# Substitutions in a nanobody against an MmcQ/YjbR family protein

The target is a bacterial MmcQ/YjbR family DNA-binding protein: MSLLTLEEIKATCLAKAGSSAGYPFGEGTLVFKVLDRMFALISEDENPLRLNLKCDPEDAQALRAQYPAIIPGYHMNKRHWNSLLLDGSLPEKLVHELIDHSYQLVVAKMSQAQQRKLRAVDRGS

The starting nanobody, numbered sequentially along its chain: QVQLVESGGALVQPGGSLRLSCAASGFTDGFMAMRWYRQAPGKEREWVAGMMSSVDATSYEDSVKGRFTISRDDARNTVYLQMNSLKPEDTAVYYCNVFQFRNYWGQGTQVTVSS

Co-folded model of the target and the binder:
């Protein structure tokens, strides 16, 4: 049984500075972006829900070895993306930290000006 | 002003134990990936162990599983590597690494396992 609902995942992702959500690939896959870059995708029509997140390759391999519900990214670059099956077996805190990890990795690829803008927004609330 | 300060490297005999420490400061709240790497002379730096902040997700390179344990003291913002049953092939400079929006590296601590 999943500990996290679709609405909880949406709230966590949208709380990130500069985030937005949409359906660029059509219904059924909700995509979260920071500015214009994807950091999370969730397959709303699946049971269990599947959450795709970016991850460093070493961390991705380690997580897959420890957690059966973490598998190579479905339809994504398997070296840098994991799929999390939200079947209740993953600790809730782990899922939140992996969402934050993915967000940070995407932000790290942005220009320093964009990164400063995002940090300023985050502090200025 | 981010700093990683490593300590604990020493010369030990085969079969011995060491505990490495990495004191982290200057990091913001939020996710941190914390890892240990090592580099033996003439070899590439290799990942040894990792953990995510504040969770039980730890992982180890195959040759150290069952011998090494990564852990953290959140109150002191310190990451540890407990190394048991040390072998000569564990001889290397050990580096602490933390990812938070970019990778941060310590300067390394030397571990030498020799009779």
């Amino acid at each position: 049984m999943s500990l996290l609902t679709l609405e909880e995942i949406k709230a966590t992702c949208l709380a990130k500075a500069g985030s937005s959500a949409g359906y660029p690939f059509g219904e059924g896959t909700l995509v979260f972006k920071v500015l214009d870059r994807m950091f999370a995708l969730i397959s709303e029509d699946e049971n269990p829900l599947r959450l795709n997140l970016k991850c460093d390759p070493e961390d991705a391999q380690a997580l897959r070895a420890q957690y059966p519900a973490i598998i190579p990214g479905y339809h994504m670059n398997k070296r840098h993306w994991n799929s999390l099956l939200l079947d209740g077996s993953l600790p809730e805190k782990l899922v939140h930290e992996l969402i934050d990890h993915s967000y940070q990795l995407v932000v790290a690829k942005m220009s320093q000006a964009q990164q400063r803008k995002l940090r300023a927004v985050d502090r200025g609330s | 002003q981010v700093q990683l300060v490593e300590s604990g490297g020493a010369l030990v005999q085969p079969g011995g134990s060491l505990r490495l420490s990495c004191a982290a400061s200057g990091f913001t709240d939020g996710f941190m990936a914390m890892r240990w790497y090592r580099q033996a002379p003439g070899k590439e730096r290799e990942w040894v162990a990792g953990m995510m902040s504040s969770v039980d997700a730890t992982s180890y390179e195959d040759s150290v599983k069952g011998r090494f344990t990564i852990s953290r003291d959140d109150a002191r913002n310190t990451v540890y590597l407990q190394m048991n049953s040390l072998k000569p092939e564990d001889t290397a400079v050990y580096y602490c690494n933390v990812f938070q929006f970019r990778n941060y590296w310590g300067q390394g601590t030397q571990v030498t396992v020799s009779s």

All structures and binding changes here are computer predictions, not laboratory measurements.

1. Problem: The binder's Ser53, in CDR2, hydrogen-bonds to target Glu97, and its Phe99, in CDR3, rests against target His101, Gln104 and Leu105. What does S53A/F99G do?
Solution: Predicted binding is reduced, so the starting design remains the current lead. The mutant cannot be placed reliably, and losing either the hydroxyl or the ring could be responsible.

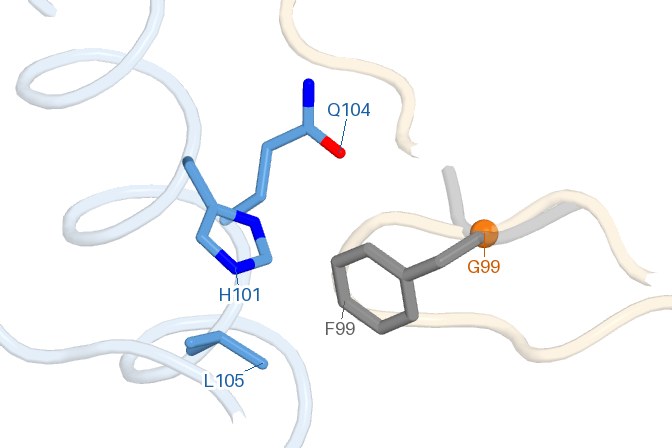
F99G overlaid on the earlier pose, with the old residue gray, the new one orange, and target His101, Gln104 and Leu105 blue. Each close-up shows one of several predicted models, with close polar atoms joined by dashes; a bond that most other predictions lack is treated as absent in the text.

2. Problem: CDR2's Ala57 grazes target Gln66, Tyr67 and Leu94. CDR3's Phe101 lies against target Tyr103, Gln104 and Val107, with a backbone hydrogen bond to Gln104. How does A57S/F101V fare?
Solution: The pair is predicted to impair binding, and no dependable pose emerges. Valine may cover this helix less well, though the serine could also contribute.

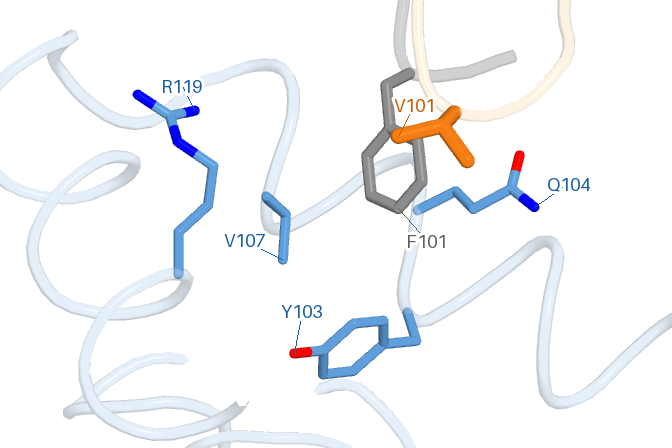
F101V beside target Tyr103, Gln104, Val107 and Arg119.

3. Problem: CDR1's Ala33 scarcely reaches target Asp59, and binder Ala57 is similarly peripheral. What follows from A33F/A57P?
Solution: Predicted binding is essentially unchanged, and neither substitution is kept. Phe33 meets target Asp59 and His101, and Pro57 meets target Tyr67. Elsewhere, binder Phe99 gains target Ala108 while binder Phe31 loses its packing against target Gln104, so gains and losses may cancel.

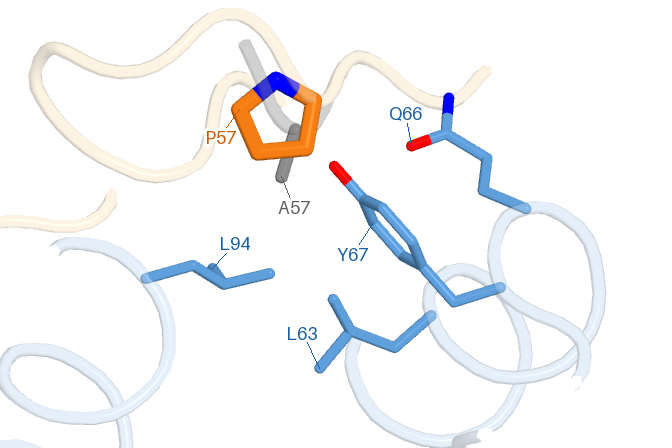
A57P among target Leu63, Gln66, Tyr67 and Leu94.

4. Problem: CDR1's Phe31 contacts target Glu97, Asp100, His101 and Gln104, with backbone hydrogen bonds to Asp100 and Gln104. Binder Phe99 shares that helix. What happens with F31N/F99N?
Solution: Predicted binding is greatly reduced, leaving no trustworthy picture of the complex. Small polar amides probably cannot replace the surface that the rings bury together.

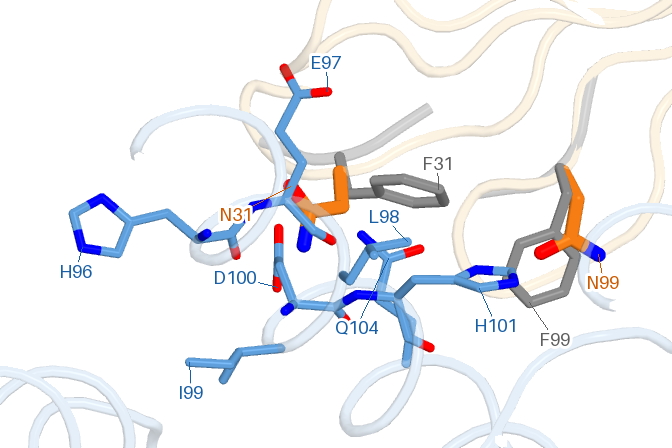
F31N/F99N overlaid on the earlier pose, near target Glu97, Asp100, His101 and Gln104.

5. Problem: CDR1's Arg35 forms salt bridges with target Asp56 and Asp59. In CDR2, Ser53 bonds to target Glu97, Ser54 makes a backbone hydrogen bond with target Lys93, and Ser59 touches target Ala62. What about R35K/S53T/S54N/S59K?
Solution: The set is predicted to be harmful, and its contacts are uncertain. Lysine keeps the charge but may span the aspartates less well than arginine, although its effect is not isolated.

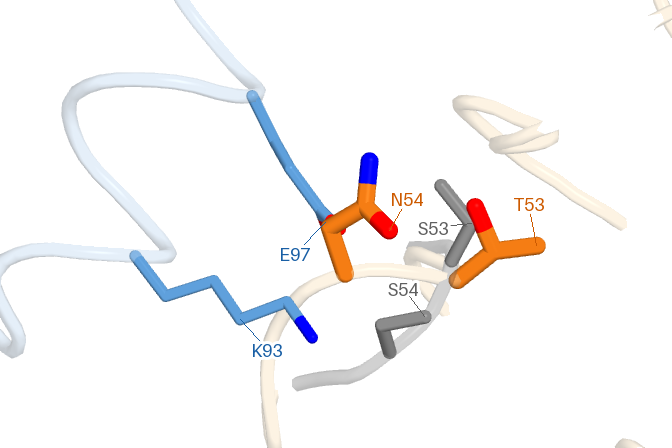
S53T/S54N overlaid on the earlier pose, near target Lys93 and Glu97.

6. Problem: F101Y adds a hydroxyl to the binder ring facing target Tyr103, Gln104 and Val107. Does it matter?
Solution: It is predicted to be harmless but brings no clear gain, so the current lead stands. Tyr101 keeps the same contacts and backbone hydrogen bond, suggesting that the shared ring does the work.

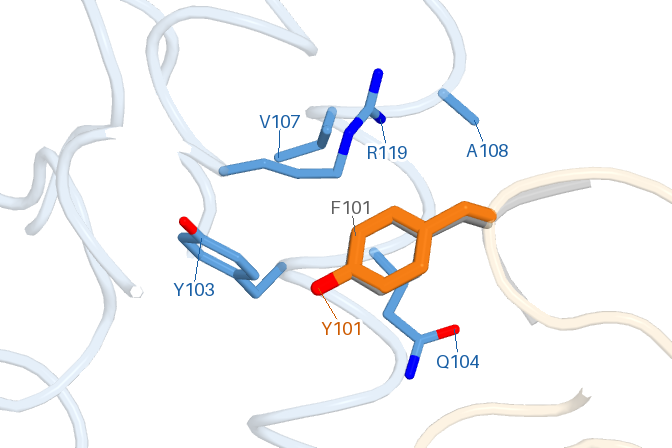
F101Y beside target Tyr103, Gln104, Val107 and Ala108.

7. Problem: F101I offers the same target patch a branched aliphatic side chain. What is the effect?
Solution: This substitution is predicted to diminish binding. The pose is unresolved, but hydrophobicity alone seems insufficient: in this design a flat ring probably fits the helix better.

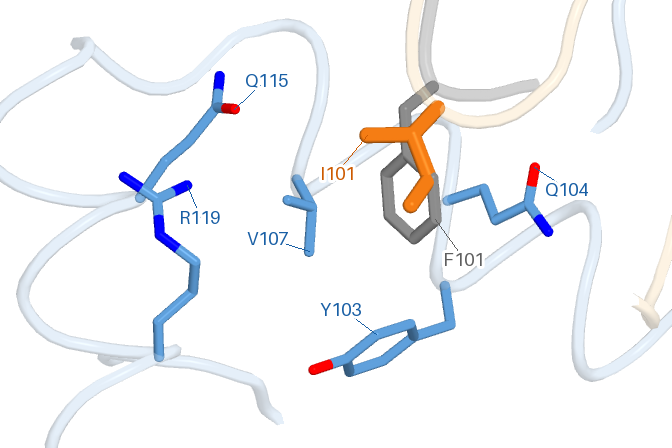
F101I beside target Tyr103, Gln104 and Val107.

8. Problem: Binder Phe99 covers target His101, Gln104 and Leu105. How does F99L compare?
Solution: Predicted binding is reduced, with no reliable arrangement to inspect. Leucine is nonpolar too, but may lack the reach to fill this site.

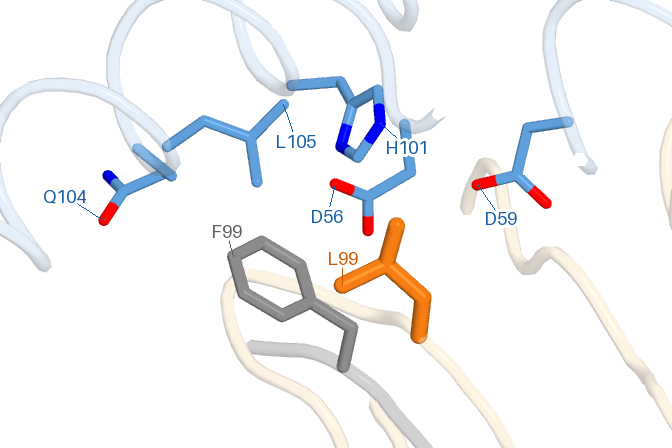
F99L near target Asp56, Asp59, His101, Gln104 and Leu105.

9. Problem: Binder Arg35 pairs with target Asp56 and Asp59. What does R35N do?
Solution: It is predicted to impair binding. The mutant has no well-defined pose, plausibly because a short, neutral amide cannot form the salt bridges.

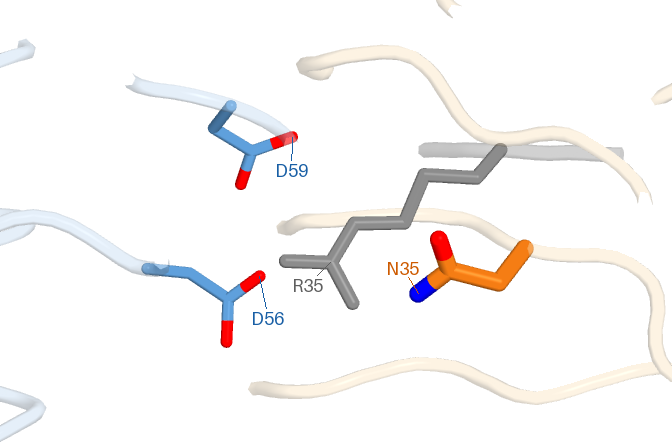
R35N with target Asp56 and Asp59.

10. Problem: The binder's own Asp56, in CDR2, makes a backbone hydrogen bond with target Gln66, while its Phe31, Phe99 and Phe101 line the target helix around Gln104. What comes of F31L/D56G/F99Y/F101P?
Solution: The combination is predicted to be harmful, and its placement is doubtful. Altered ring packing, or proline's constraint on CDR3, could explain this, but no single substitution can be blamed.

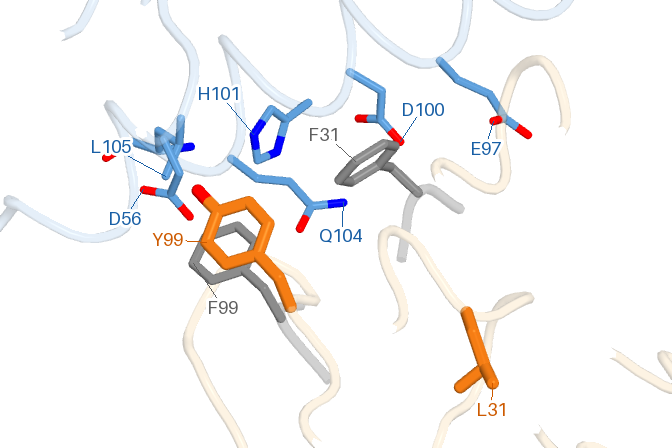
F31L/F99Y overlaid on the earlier pose, near target Glu97, Asp100, His101, Gln104 and Leu105.

11. Problem: Binder Asp56 and Ala57 sit by target Gln66, and binder Phe99 and Phe101 both touch target Gln104. How does D56Q/A57L/F99N/F101L fare?
Solution: Predicted binding is reduced, and new contacts cannot be assigned. Removing both CDR3 rings is a likely cause, given mutants 7 and 8.

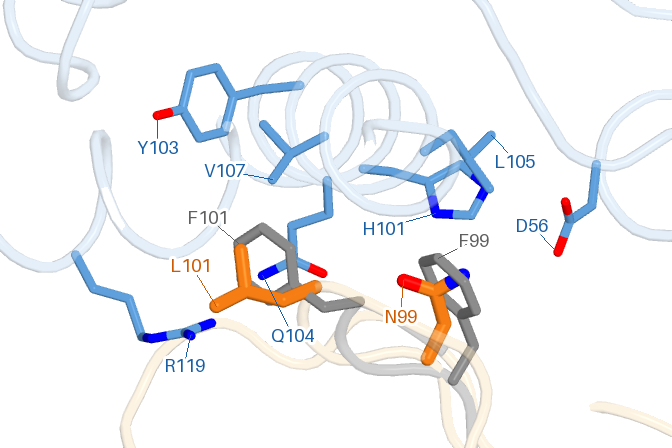
F99N/F101L near target His101, Tyr103, Gln104, Leu105 and Val107.

12. Problem: CDR2's Met52 lies against target Asp59 and Leu63. Binder Ala33 and Ala57 make only glancing contacts, and binder Phe101 covers target Tyr103, Gln104 and Val107. What about A33S/M52I/A57V/F101Y?
Solution: Predicted binding is improved, and this mutant becomes the current lead. Ser33 hydrogen-bonds to target Asp59, and Val57 settles against target Ala62, Leu63 and Gln66, while Ile52 and Tyr101 keep their predecessors' partners. Binder Phe31 and Ser59 lose packing against target Gln104 and Ala62, respectively. Since F101Y alone is neutral, the gain probably comes from the other substitutions fitting the target's Asp59–Gln66 helix more closely.

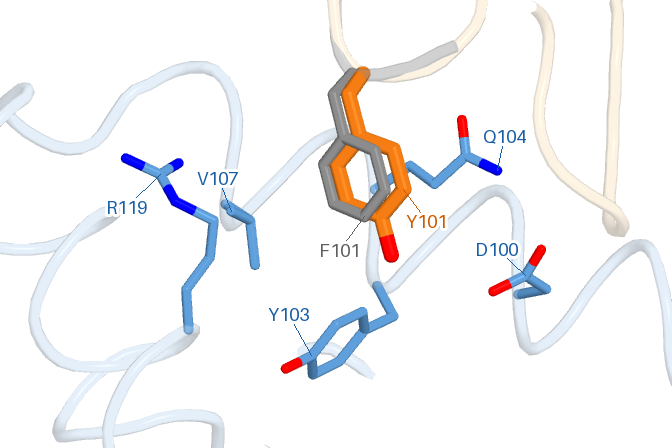
F101Y beside target Asp100, Tyr103, Gln104 and Val107.

13. Problem: CDR1's Met32 has no consistent target partner, and binder Asp56 now only brushes target Gln66. What does M32F/D56G do?
Solution: The pair is predicted to boost binding and joins the current lead. Neither new residue steadily touches the target, but binder Phe31 trades its backbone hydrogen bonds for packing against target Asp59, Leu63 and Leu94. The benefit may be indirect, through reshaped loops or less negative charge near an acidic surface.

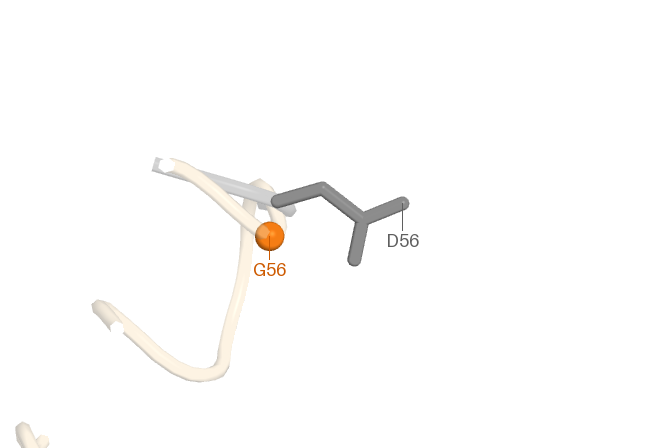
D56G, with no target residue close enough to draw.

14. Problem: CDR1's Gly30 skims target Glu97, and its Phe31 nestles among target Asp59, Leu63, Leu94, Glu97, Leu98 and His101. In CDR3, Phe99 now touches target Asp56, His101 and Leu105, and Tyr101 touches target Gln104, Leu105 and Ala108. What follows from G30E/F31Y/F99M/Y101N?
Solution: Predicted binding is about unchanged, and the current lead stays. Tyr31 hydrogen-bonds to target Asp59, Met99 retains target Asp56 and Leu105, and Asn101 retains only target Gln104. Glu30 approaches the like-charged target Asp100. The new bond may offset the repulsion and lost packing, and in this setting the CDR3 rings appear replaceable.

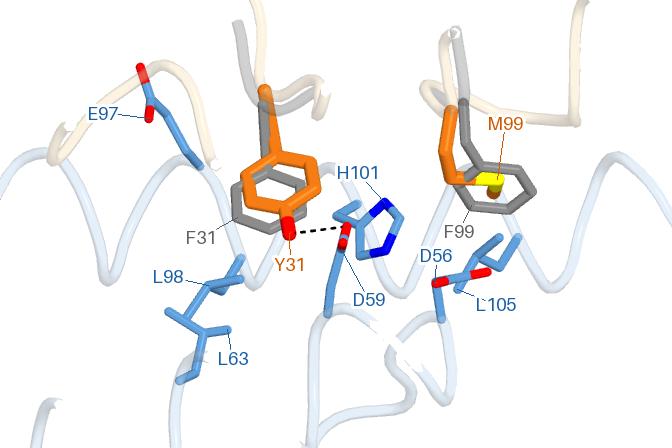
F31Y/F99M among target Asp56, Asp59, Glu97, Leu98, His101 and Leu105.

15. Problem: Binder Arg35 now forms salt bridges with target Asp56, Glu58 and Asp59. How does R35Y compare?
Solution: It is predicted to diminish binding sharply, and no convincing complex forms. As with asparagine, the likely cost is leaving this acidic cluster without a positive partner.

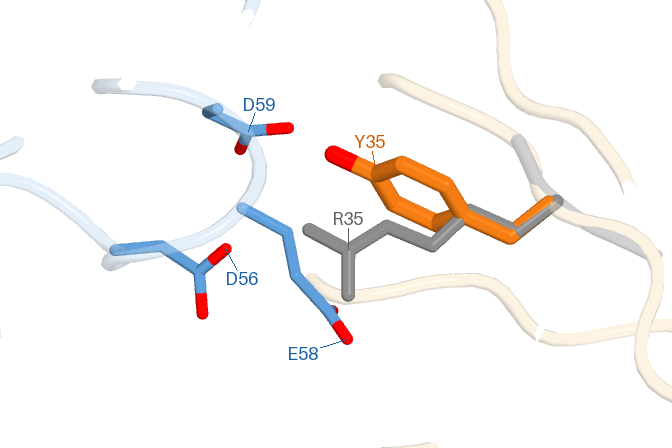
R35Y overlaid on the earlier pose, near target Asp56, Glu58 and Asp59.

16. Problem: Binder Ile52 contacts target Asp59 and Leu63, and binder Ser54 now hydrogen-bonds to target Glu97. What happens with I52V/S54G?
Solution: Predicted binding is greatly reduced. Val52 hardly reaches the target, Gly54 has no lasting contact, and binder Phe31 loses target Leu94. Looser packing, the missing hydroxyl, or both probably account for the drop.

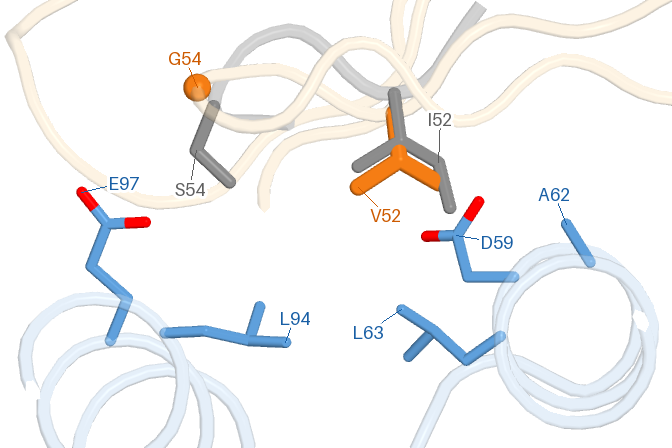
I52V/S54G near target Asp59, Ala62, Leu63, Leu94 and Glu97.

17. Problem: CDR3's Arg102 makes no stable contact with the target. What does R102G do?
Solution: It is predicted to be helpful and enters the current lead. Gly102 only grazes target Ala108, but the nanobody shifts: its Phe32 engages target Asp59, Leu98 and His101, while its Phe31 leaves target Asp59, Leu63 and Leu94. A smaller, more flexible residue may permit this repositioning.

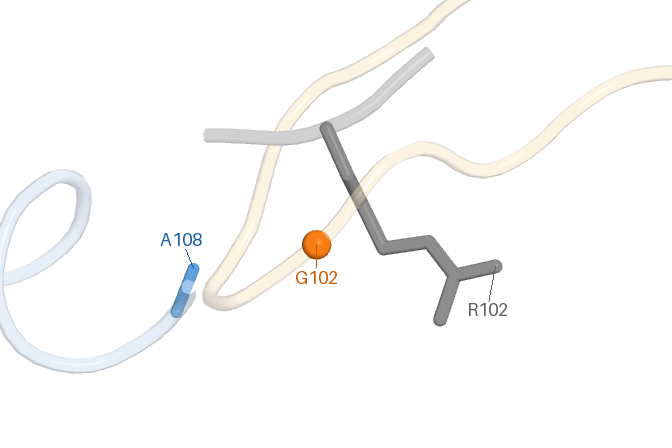
R102G beside target Ala108.

18. Problem: Neither CDR1's Asp29 nor CDR3's Asn103 consistently touches the target. How does D29S/N103D fare?
Solution: The pair is predicted to impair binding and is not kept. Both positions still lack steady contacts, yet the pose shifts: binder Phe32 loses target Asp59, Leu98 and His101, while binder Phe31 takes up target Asp59, Glu97 and Leu98. Displacing Phe32 may be the cost, but the contacts do not explain why it moves.

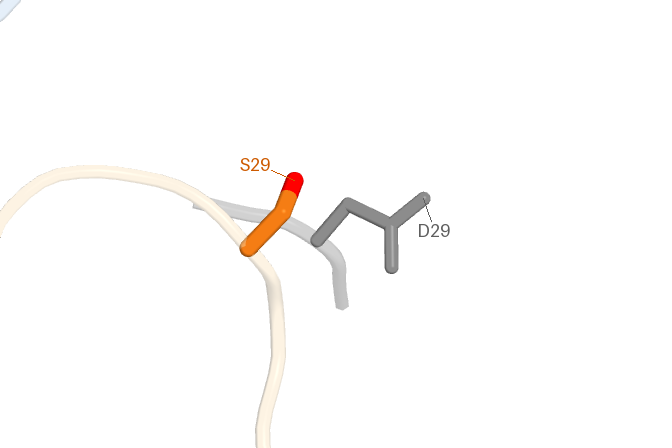
D29S, with no target residue close enough to draw.

The best design is mutant 17, carrying M32F/A33S/M52I/D56G/A57V/F101Y/R102G. Its predicted binding is greatly improved over the start, and its interface is modelled with moderate confidence.

Final sequence: QVQLVESGGALVQPGGSLRLSCAASGFTDGFFSMRWYRQAPGKEREWVAGMISSVGVTSYEDSVKGRFTISRDDARNTVYLQMNSLKPEDTAVYYCNVFQYGNYWGQGTQVTVSS

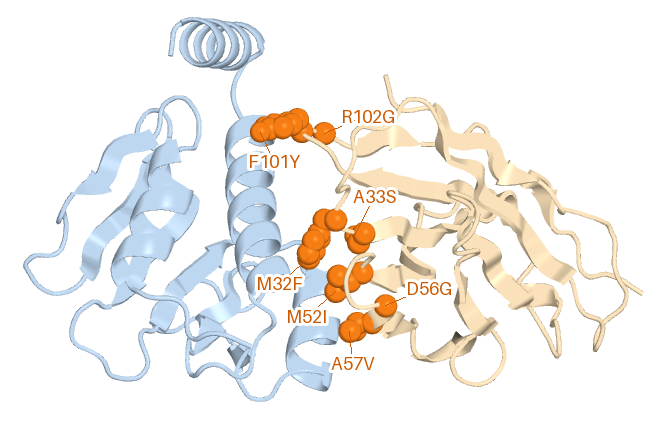
The final complex, with the target pale blue, the binder pale orange, and side chains that differ from the start as orange spheres.

What does this target want from a binder? At target Asp56 and Asp59, the predictions favor the binder's Arg35, with Ser33 nearby as a small hydrogen-bond donor. Along the helix bearing target Ala62, Leu63 and Gln66, they favor nonpolar side chains such as binder Ile52 and Val57. On the neighboring helix, binder Ser54 bonds to target Glu97, and a CDR1 ring, finally Phe32, covers target Leu98 and His101. Farther along, from target Tyr103 to Ala108, they favor phenylalanine at binder position 99 and phenylalanine or tyrosine at 101, followed by glycine at 102.

The predictions argue against neutralizing binder Arg35, trimming Ile52 and Ser54 together, or replacing the CDR3 rings with branched aliphatic side chains, although Met99 and Asn101 are tolerated in one combination. They also counsel care at positions outside the interface, where substitutions can change which CDR1 ring meets the target.